# Editing an antibody Fv against the glycine cleavage system H protein

The starting design was an antibody Fv modelled against a bacterial glycine cleavage system H protein. It sat across several strands and neighbouring loops on an acidic face of the target. All structures and outcomes described here were computed predictions, not laboratory measurements.

Target sequence: MSMYFTKEHEWVKIDGNQATVGISAHAAHELGDITFVELPQVGKTVKQFDTLAGIESVKAASDIYAPVSGKVVAVNNKLEDAPELVNESAEEDGWICRLEVANAGDVSALMDAAAYAEYLKGLE

Starting design: VH: QVQLVQSGAEVKKPGASVKVSCKASGYTFTKHFMHWVRQAPGQGLEWMGRIIPKKGITKYAPRLQDRVTMTRDTSTSTVYMELSSLRSEDTAVYYCARSSFLEELDYWGQGTTVTVSS VL: DVVMTQSPLSLPVTLGQPASISCKSSQSLLQSSRNYYLHWFQQRPGQSPRRLIYKASNRASGVPDRFSGSGSGTDFTLKISRVEAEDVGVYYCMQSRDIIITFGQGTRLEIK

This is the structural model for those sequences.
Amino acid sequence: MSMYFTKEHEWVKIDGNQATVGISAHAAHELGDITFVELPQVGKTVKQFDTLAGIESVKAASDIYAPVSGKVVAVNNKLEDAPELVNESAEEDGWICRLEVANAGDVSALMDAAAYAEYLKGLE
Amino acid sequence: QVQLVQSGAEVKKPGASVKVSCKASGYTFTKHFMHWVRQAPGQGLEWMGRIIPKKGITKYAPRLQDRVTMTRDTSTSTVYMELSSLRSEDTAVYYCARSSFLEELDYWGQGTTVTVSS
Amino acid sequence: DVVMTQSPLSLPVTLGQPASISCKSSQSLLQSSRNYYLHWFQQRPGQSPRRLIYKASNRASGVPDRFSGSGSGTDFTLKISRVEAEDVGVYYCMQSRDIIITFGQGTRLEIK
């Protein structure tokens, strides 16, 4: 299982042709208390970096962009009642949705954990 | 199929309050936001605030936040907007409008005329 | 608050001719590196507003392809390639980049 990050602070964990998507712990911290997550519809097809979902906090609203192209096959329904789970466990239990990956080569545009840590340093 | 049906016209005196309802149908009420936007005669659109019906979380325009209250009843799929201490400049058509993060203000109610006169 | 400024405020157009409406914001409407949180609405006489364009350039469902949106940063444009009689009304831009939503003043489109 491989984990990658976008410049927009999404993460993706890839296991075979299945991708699990969420926002990084950094993004969850910067947003503050999350009040609403708009989950995608199962069956939706997206291209890499299309809008996949939405997230709103007490401070801001933000798109969640698709890290890889694919079709939505599952969503985290717990976030409908408990959006704060994203704050509590952004990179584990706070996952947003799962995709069936359409193009394995899409990961070449993403950062691994070491590159992402370096990217975060460059923002301040 | 999405419908937002608002309560009927109201005539009020200065200093009174008004409560306008907006009943939603044709979609999952708790998966969307509801906004209120008003329009004074011959004027443009003014955003008043929004409510997230799932948990009743609100955000109001700063100019109105001392006088506006938005509530909802999830059992009837209805949102309410109450404006207190009415003034003549509050005379307007009041609209509810549905939103999701991906689809901002995609369906609007028919509007409710509120007239404030002495 | 983000101030939205439309021009012109009144736009008389001959049927079949193009129309162009400008919207300028007091702050960038870019979210991240990808989306501009600028939207366009149409209000026909006696009707509620309806959405035309979302996120600067995406046409809402059921909106004719003669309507298009463009722009970036703080400068945005709504274009109608060939004005039809049903296009009479007032057009508003709106920003949702800030949690406090604001509208432009409106542009009244009329057939001359």
């Amino acid at each position: 299982m491989s984990m990658y990050f976008t410049k927009e602070h999404e993460w993706v964990k890839i296991d075979g042709n299945q991708a699990t998507v969420g926002i990084s712990a950094h993004a969850a911290h910067e947003l503050g208390d999350i009040t609403f997550v708009e989950l995608p519809q199962v069956g939706k097809t997206v291209k890499q970096f299309d809008t996949l979902a939405g997230i709103e906090s007490v401070k801001a609203a933000s798109d969640i962009y698709a890290p890889v192209s694919g079709k939505v096959v599952a969503v985290n329904n717990k976030l409908e009642d408990a959006p704060e789970l994203v704050n509590e466990s952004a990179e584990e239990d706070g996952w947003i949705c799962r995709l069936e990956v359409a193009n394995a080569g899409d990961v070449s545009a993403l950062m691994d954990a070491a590159a992402y840590a370096e990217y975060l340093k460059g923002l301040e | 199929q999405v419908q937002l049906v608002q309560s009927g016209a109201e005539v009020k005196k200065p200093g009174a309050s008004v409560k306008v309802s907006c009943k939603a149908s044709g979609y999952t009420f708790t998966k969307h936001f509801m906004h209120w936007v008003r329009q004074a005669p011959g004027q443009g659109l003014e955003w008043m605030g929004r409510i997230i019906p799932k948990k009743g979380i609100t955000k109001y325009a700063p100019r109105l936040q001392d006088r506006v209250t938005m509530t909802r009843d999830t059992s009837t799929s209805t949102v309410y907007m109450e404006l207190s201490s009415l003034r003549s400049e509050d005379t307007a058509v009041y609209y509810c409008a549905r939103s999701s993060f991906l689809e901002e203000l995609d369906y609007w109610g028919q509007g409710t005329t509120v007239t404030v006169s002495s | 608050d983000v101030v939205m400024t439309q021009s012109p405020l009144s736009l008389p157009v001959t049927l079949g001719q193009p129309a162009s409406i400008s919207c300028k914001s007091s702050q960038s409407l870019l979210q991240s590196s990808r989306n501009y949180y600028l939207h366009w609405f149409q209000q026909r006489p006696g009707q509620s507003p309806r959405r035309l364009i979302y996120k600067a350039s995406n046409r809402a469902s059921g909106v004719p392809d003669r309507f298009s949106g463009s722009g970036s940063g703080t400068d945005f444009t709504l274009k109608i390639s060939r004005v039809e009689a049903e296009d009479v009304g007032v057009y508003y831009c709106m920003q949702s980049r800030d949690i406090i939503i604001t509208f432009g003043q409106g542009t009244r489109l009329e057939i001359k």

Numbering is sequential along each chain. Binder residues are marked heavy or light; all others belong to the target.

Heavy Phe33 and Ile52 lay against target Phe36, while heavy Lys31, Arg50 and Lys54 formed salt bridges with target Glu80, Glu56 and Asp81, respectively. The third heavy-chain binding loop gathered around target Glu38, and the first light-chain loop covered target Ser62, Asp63 and Tyr65. This design served as the first lead.

## Heavy S100Y

The heavy S100Y mutant was set against the current lead, and its predicted binding was inferior. Heavy Ser100 had hydrogen-bonded to target Glu38. The mutant could not be placed reliably, but tyrosine holds its hydroxyl much farther from the backbone and probably could not keep that bond.

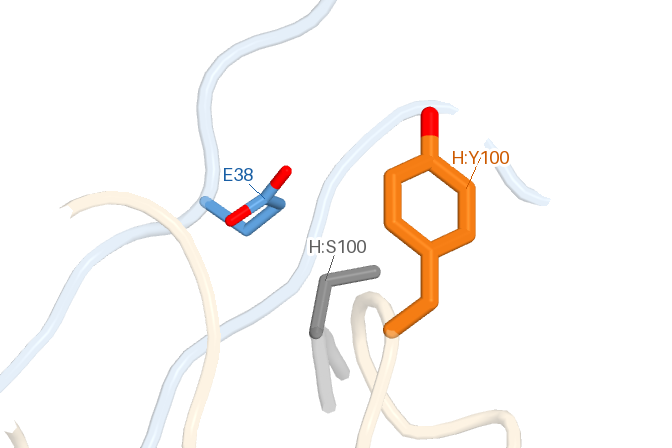
Heavy S100Y beside target Glu38, with the old side chain gray, the new one orange and the target blue. Throughout, dashed lines are the polar contacts of just the one model drawn; the text follows the consensus of the predictions, so the two can differ.

## Heavy L102K/light R34V

As a variant of the current lead, heavy L102K/light R34V was a weaker predicted binder. Heavy Leu102 had rested against target Glu38 and Thr51, and light Arg34 against target Phe49 and Tyr65. With both sites changed and no dependable structure, neither edit could be singled out.

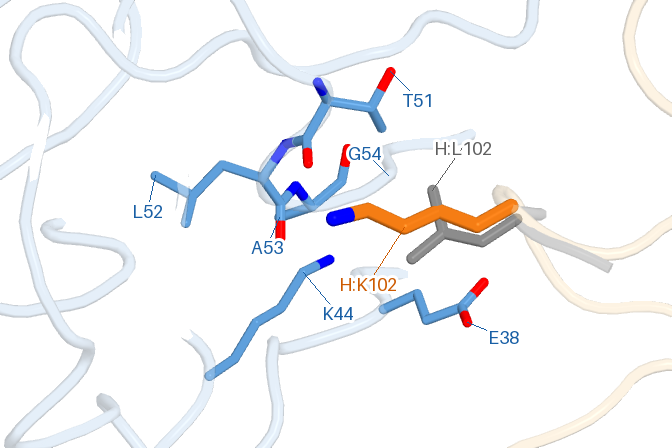
Heavy L102K laid onto the earlier design's pose, with target residues including Glu38 and Thr51.

## Light R34L

The light R34L mutant's modelled grip on the target was looser than before. Arginine's long chain and flat guanidinium group suit aromatic neighbours such as target Phe49 and Tyr65. The shorter leucine may have covered them less well, although its position was uncertain.

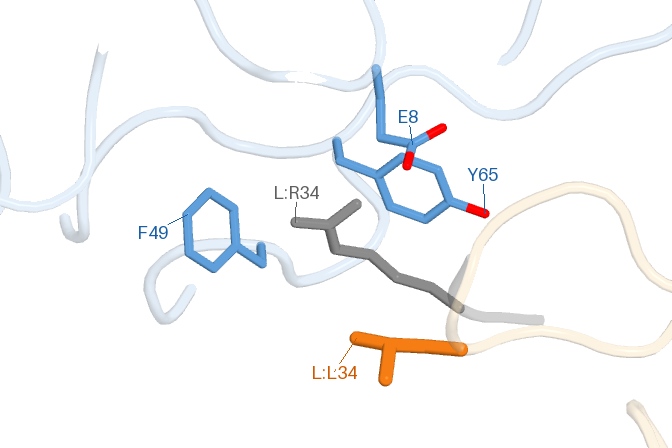
Light R34L with target Glu8, Phe49 and Tyr65.

## Heavy I52F

Carrying heavy I52F, the binder formed a weaker predicted interaction than the current lead. Heavy Ile52 had sat against target Phe36. No trustworthy pose emerged, but a rigid ring may have fitted poorly where a compact, branched side chain had been.

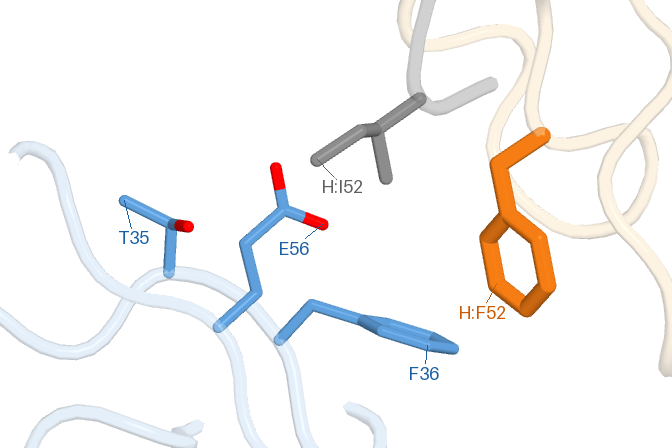
Heavy I52F with target Thr35, Phe36 and Glu56.

## Heavy F101Y/light I99F

With heavy F101Y/light I99F, computed binding went down. Heavy Phe101 had contacted target Glu38, Gly54 and Ala61, also bonding to Glu38 through its backbone. Light Ile99 had only grazed target Glu56, Ser57 and Val58. Burying a new hydroxyl or accommodating a new ring could each have been costly, and the unresolved complex left the cause open.

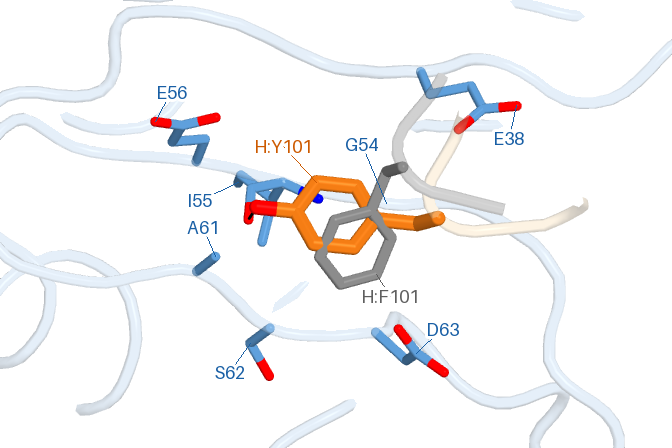
Heavy F101Y with target residues including Glu38, Gly54 and Ala61.

## Light S32T

Benchmarked against the current lead, light S32T ranked about equally for predicted binding. Light Ser32 had touched target Glu8; threonine kept that contact and added a hydrogen bond, while light Ile99 gained contact with target Lys59. These additions brought no clear benefit, and the edit was not kept.

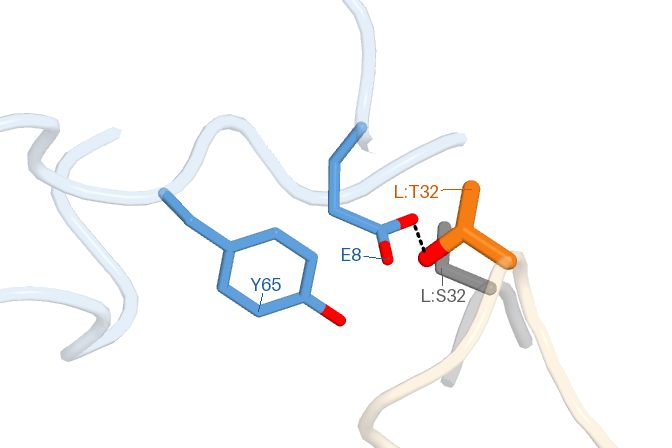
Light S32T with target Glu8 and Tyr65.

## Light Y37D

Set against the current lead, light Y37D showed inferior predicted binding. Light Tyr37 had hydrogen-bonded to both the backbone and side chain of target Asp63. The new arrangement was uncertain, but aspartate probably fell short of those bonds while bringing negative charge toward an acidic residue.

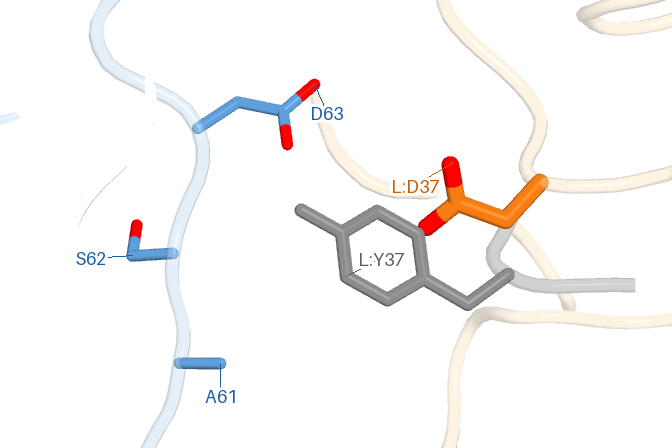
Light Y37D with target Ala61, Ser62 and Asp63.

## Heavy I52M

Heavy I52M was predicted to be a weaker binder than the current lead. Methionine is hydrophobic and flexible, yet it gave no reliable pose. Together with the phenylalanine result, this suggested that isoleucine's shape mattered against target Phe36.

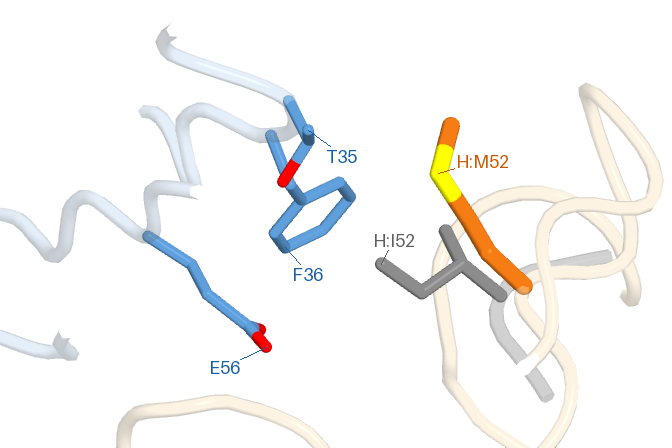
Heavy I52M with target Thr35, Phe36 and Glu56.

## Light N35G

The light N35G mutant's predicted grip was looser than the current lead's. Light Asn35 had hydrogen-bonded to target Thr51 and Tyr65 and leaned on the latter. Although the complex was poorly defined, removing the side chain presumably cost those contacts and may have loosened the loop.

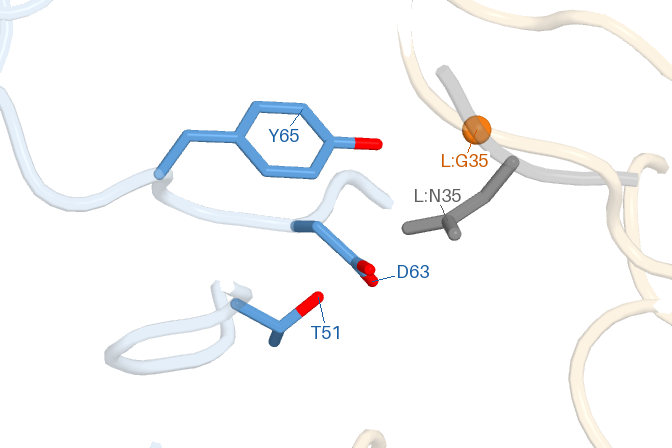
Light N35G with target Thr51, Asp63 and Tyr65.

## Heavy I57L

Carrying heavy I57L, the binder formed a modelled interaction that roughly matched the current lead's. Both isomers lay against target Thr35, suggesting that branching mattered little here. The lead stayed unchanged.

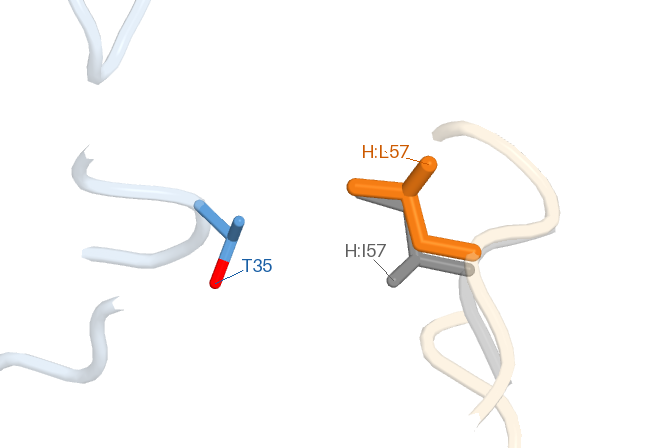
Heavy I57L with target Thr35.

## Heavy S100N/light S32T

With heavy S100N/light S32T, predicted binding fell. Heavy Ser100 had bonded to target Glu38 and light Ser32 had touched target Glu8; their replacements could not be placed with confidence. Since light S32T alone had been neutral, the heavy edit was the likelier cause, perhaps by disturbing the Glu38 bond.

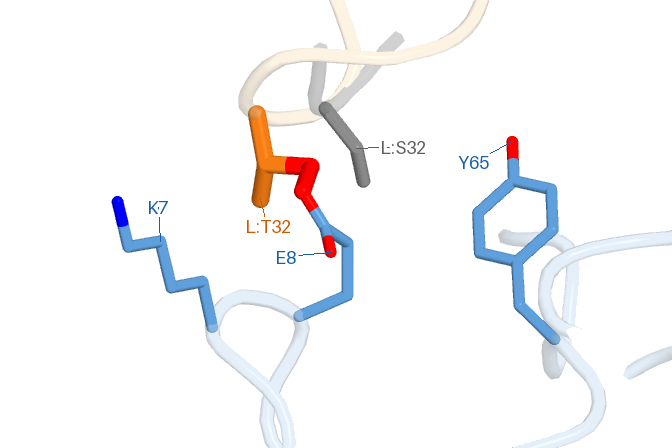
Light S32T with target Lys7, Glu8 and Tyr65.

## Heavy L102R

Benchmarked against the current lead, heavy L102R ranked higher for predicted binding. Where leucine had touched target Glu38 and Thr51, arginine formed a salt bridge with target Asp63 and lay against target Ala61, hydrogen-bonding to its backbone. Heavy Phe101 gained contact with target Phe36, while heavy Ser100 lost its bond to target Glu38.

A long, positive hydrogen-bond donor plausibly suited this acidic strand. Lysine had been tried here only alongside light R34V, so that result did not rule out a benefit from charge. This mutant became the current lead.

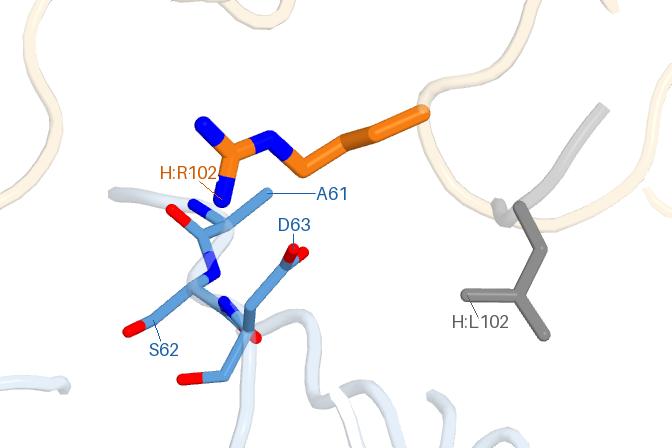
Heavy L102R with target Ala61, Ser62 and Asp63, the old binder laid onto the new pose.

## Light R34N

Light R34N was set against the current lead, and its computed binding was far inferior. In this lead, light Arg34 had contacted target Glu8, Phe49 and Tyr65. The mutant had no dependable pose, but asparagine, like valine and leucine, lacks arginine's reach and charge, either of which may have mattered.

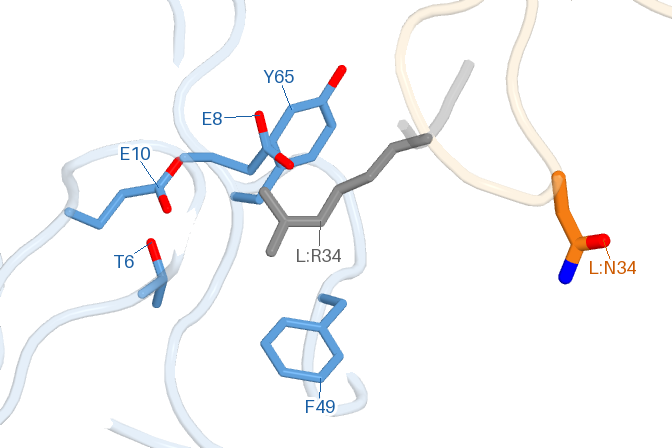
Light R34N laid onto the earlier design's pose, with target residues including Glu8, Phe49 and Tyr65.

## Light Q31E/I99L

As a variant of the current lead, light Q31E/I99L was a far stronger predicted binder. Light Ile99 had touched target Lys59 and Ala60, and leucine extended that patch to Glu56 and Ala61. Light Glu31 kept glutamine's hydrogen bonds to target Ser62 and the Asp63 backbone, and its own backbone gained one to target Tyr65. It also pressed against Asp63, bringing like charges close.

Elsewhere, heavy Phe101 lost contact with target Glu56 and Ser62, and heavy Arg102 lost its bond to target Ala61. The wider packing and new bond may have outweighed these costs, but neither edit was tested alone. Both were carried forward.

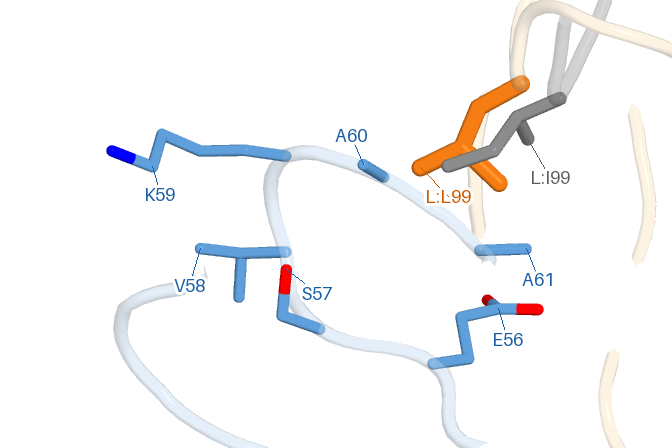
Light I99L with target residues including Glu56, Lys59, Ala60 and Ala61.

## Light S32G

The light S32G mutant's modelled grip was about as tight as the current lead's. Light Ser32 had touched target Glu8 and Tyr65 and hydrogen-bonded to Glu8. Glycine instead bonded to Tyr65 through its backbone, and light Arg34 lost its packing against target Phe49 and Tyr65. That this cost so little suggested aromatic packing was not the arginine's whole contribution. The edit was not kept.

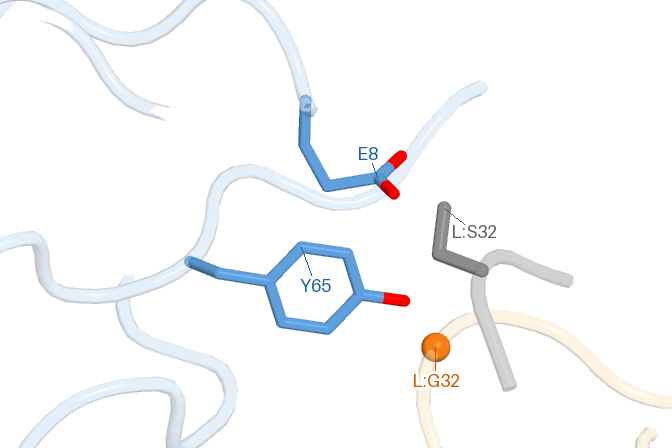
Light S32G with target Glu8 and Tyr65.

## Heavy S100K

Carrying heavy S100K, the binder formed a stronger predicted interaction than the current lead. Neither the serine nor the lysine contacted the target steadily. Heavy Arg102 gained contact with target Ser62 and light Tyr37 with target Asp63, while light Glu31 lost its bond to Ser62.

These shifts did not clearly explain the gain; longer-range attraction to the acidic surface was one possibility. Unlike the earlier tyrosine and asparagine, lysine replaced a serine that had already lost its bond to target Glu38, so there may have been less to lose. The edit was kept.

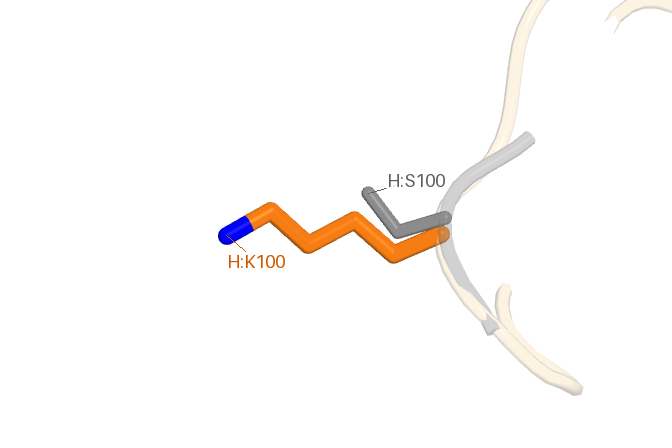
Heavy S100K, with no target residue close enough to be drawn.

## The final design

The best design combined heavy S100K/L102R with light Q31E/I99L. Its predicted binding was far better than the starting design's, and its interface was modelled with confidence.

Final design: VH: QVQLVQSGAEVKKPGASVKVSCKASGYTFTKHFMHWVRQAPGQGLEWMGRIIPKKGITKYAPRLQDRVTMTRDTSTSTVYMELSSLRSEDTAVYYCARSKFREELDYWGQGTTVTVSS VL: DVVMTQSPLSLPVTLGQPASISCKSSQSLLESSRNYYLHWFQQRPGQSPRRLIYKASNRASGVPDRFSGSGSGTDFTLKISRVEAEDVGVYYCMQSRDLIITFGQGTRLEIK

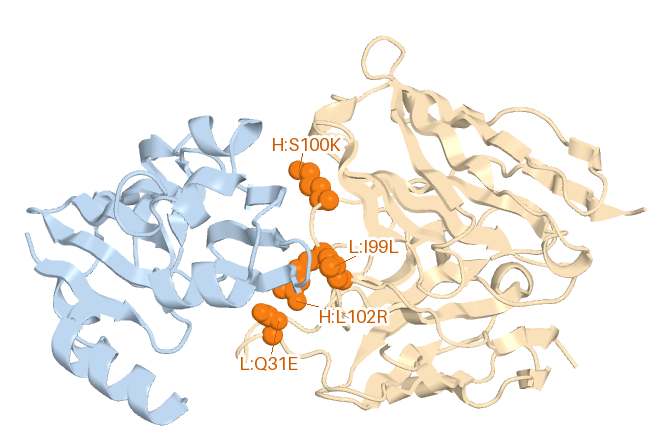
The whole final complex, with the target pale blue, the binder pale orange and side chains that differ from the start as orange spheres.

## What this target wants from a binder

The predictions favored a hydrophobic centre with positive charges around it. Heavy Phe33, Ile52 and Phe101 covered target Phe36, and light Leu99 lay against target Glu56, Lys59 and Ala60. Heavy Arg50, Lys54, Lys55 and Arg102 paired with target Glu56, Asp81, Glu84 and Asp63, respectively. With heavy Arg102 present, lysine was also favored at heavy 100.

On the light chain, the predictions favored the long, basic Arg34 near target Phe49 and Tyr65, and the hydrogen-bonding Asn35 and Tyr37 near target Thr51 and Asp63. Light 32 and heavy 57 tolerated the modest edits tried.

They argued against replacing heavy Ile52 with a ring or an unbranched chain, shortening light 34, 35 or 37, and combining heavy F101Y with light I99F. Charge alone was an incomplete guide: light Y37D lowered predicted binding, yet light Glu31, introduced together with light Leu99, was accommodated beside target Asp63.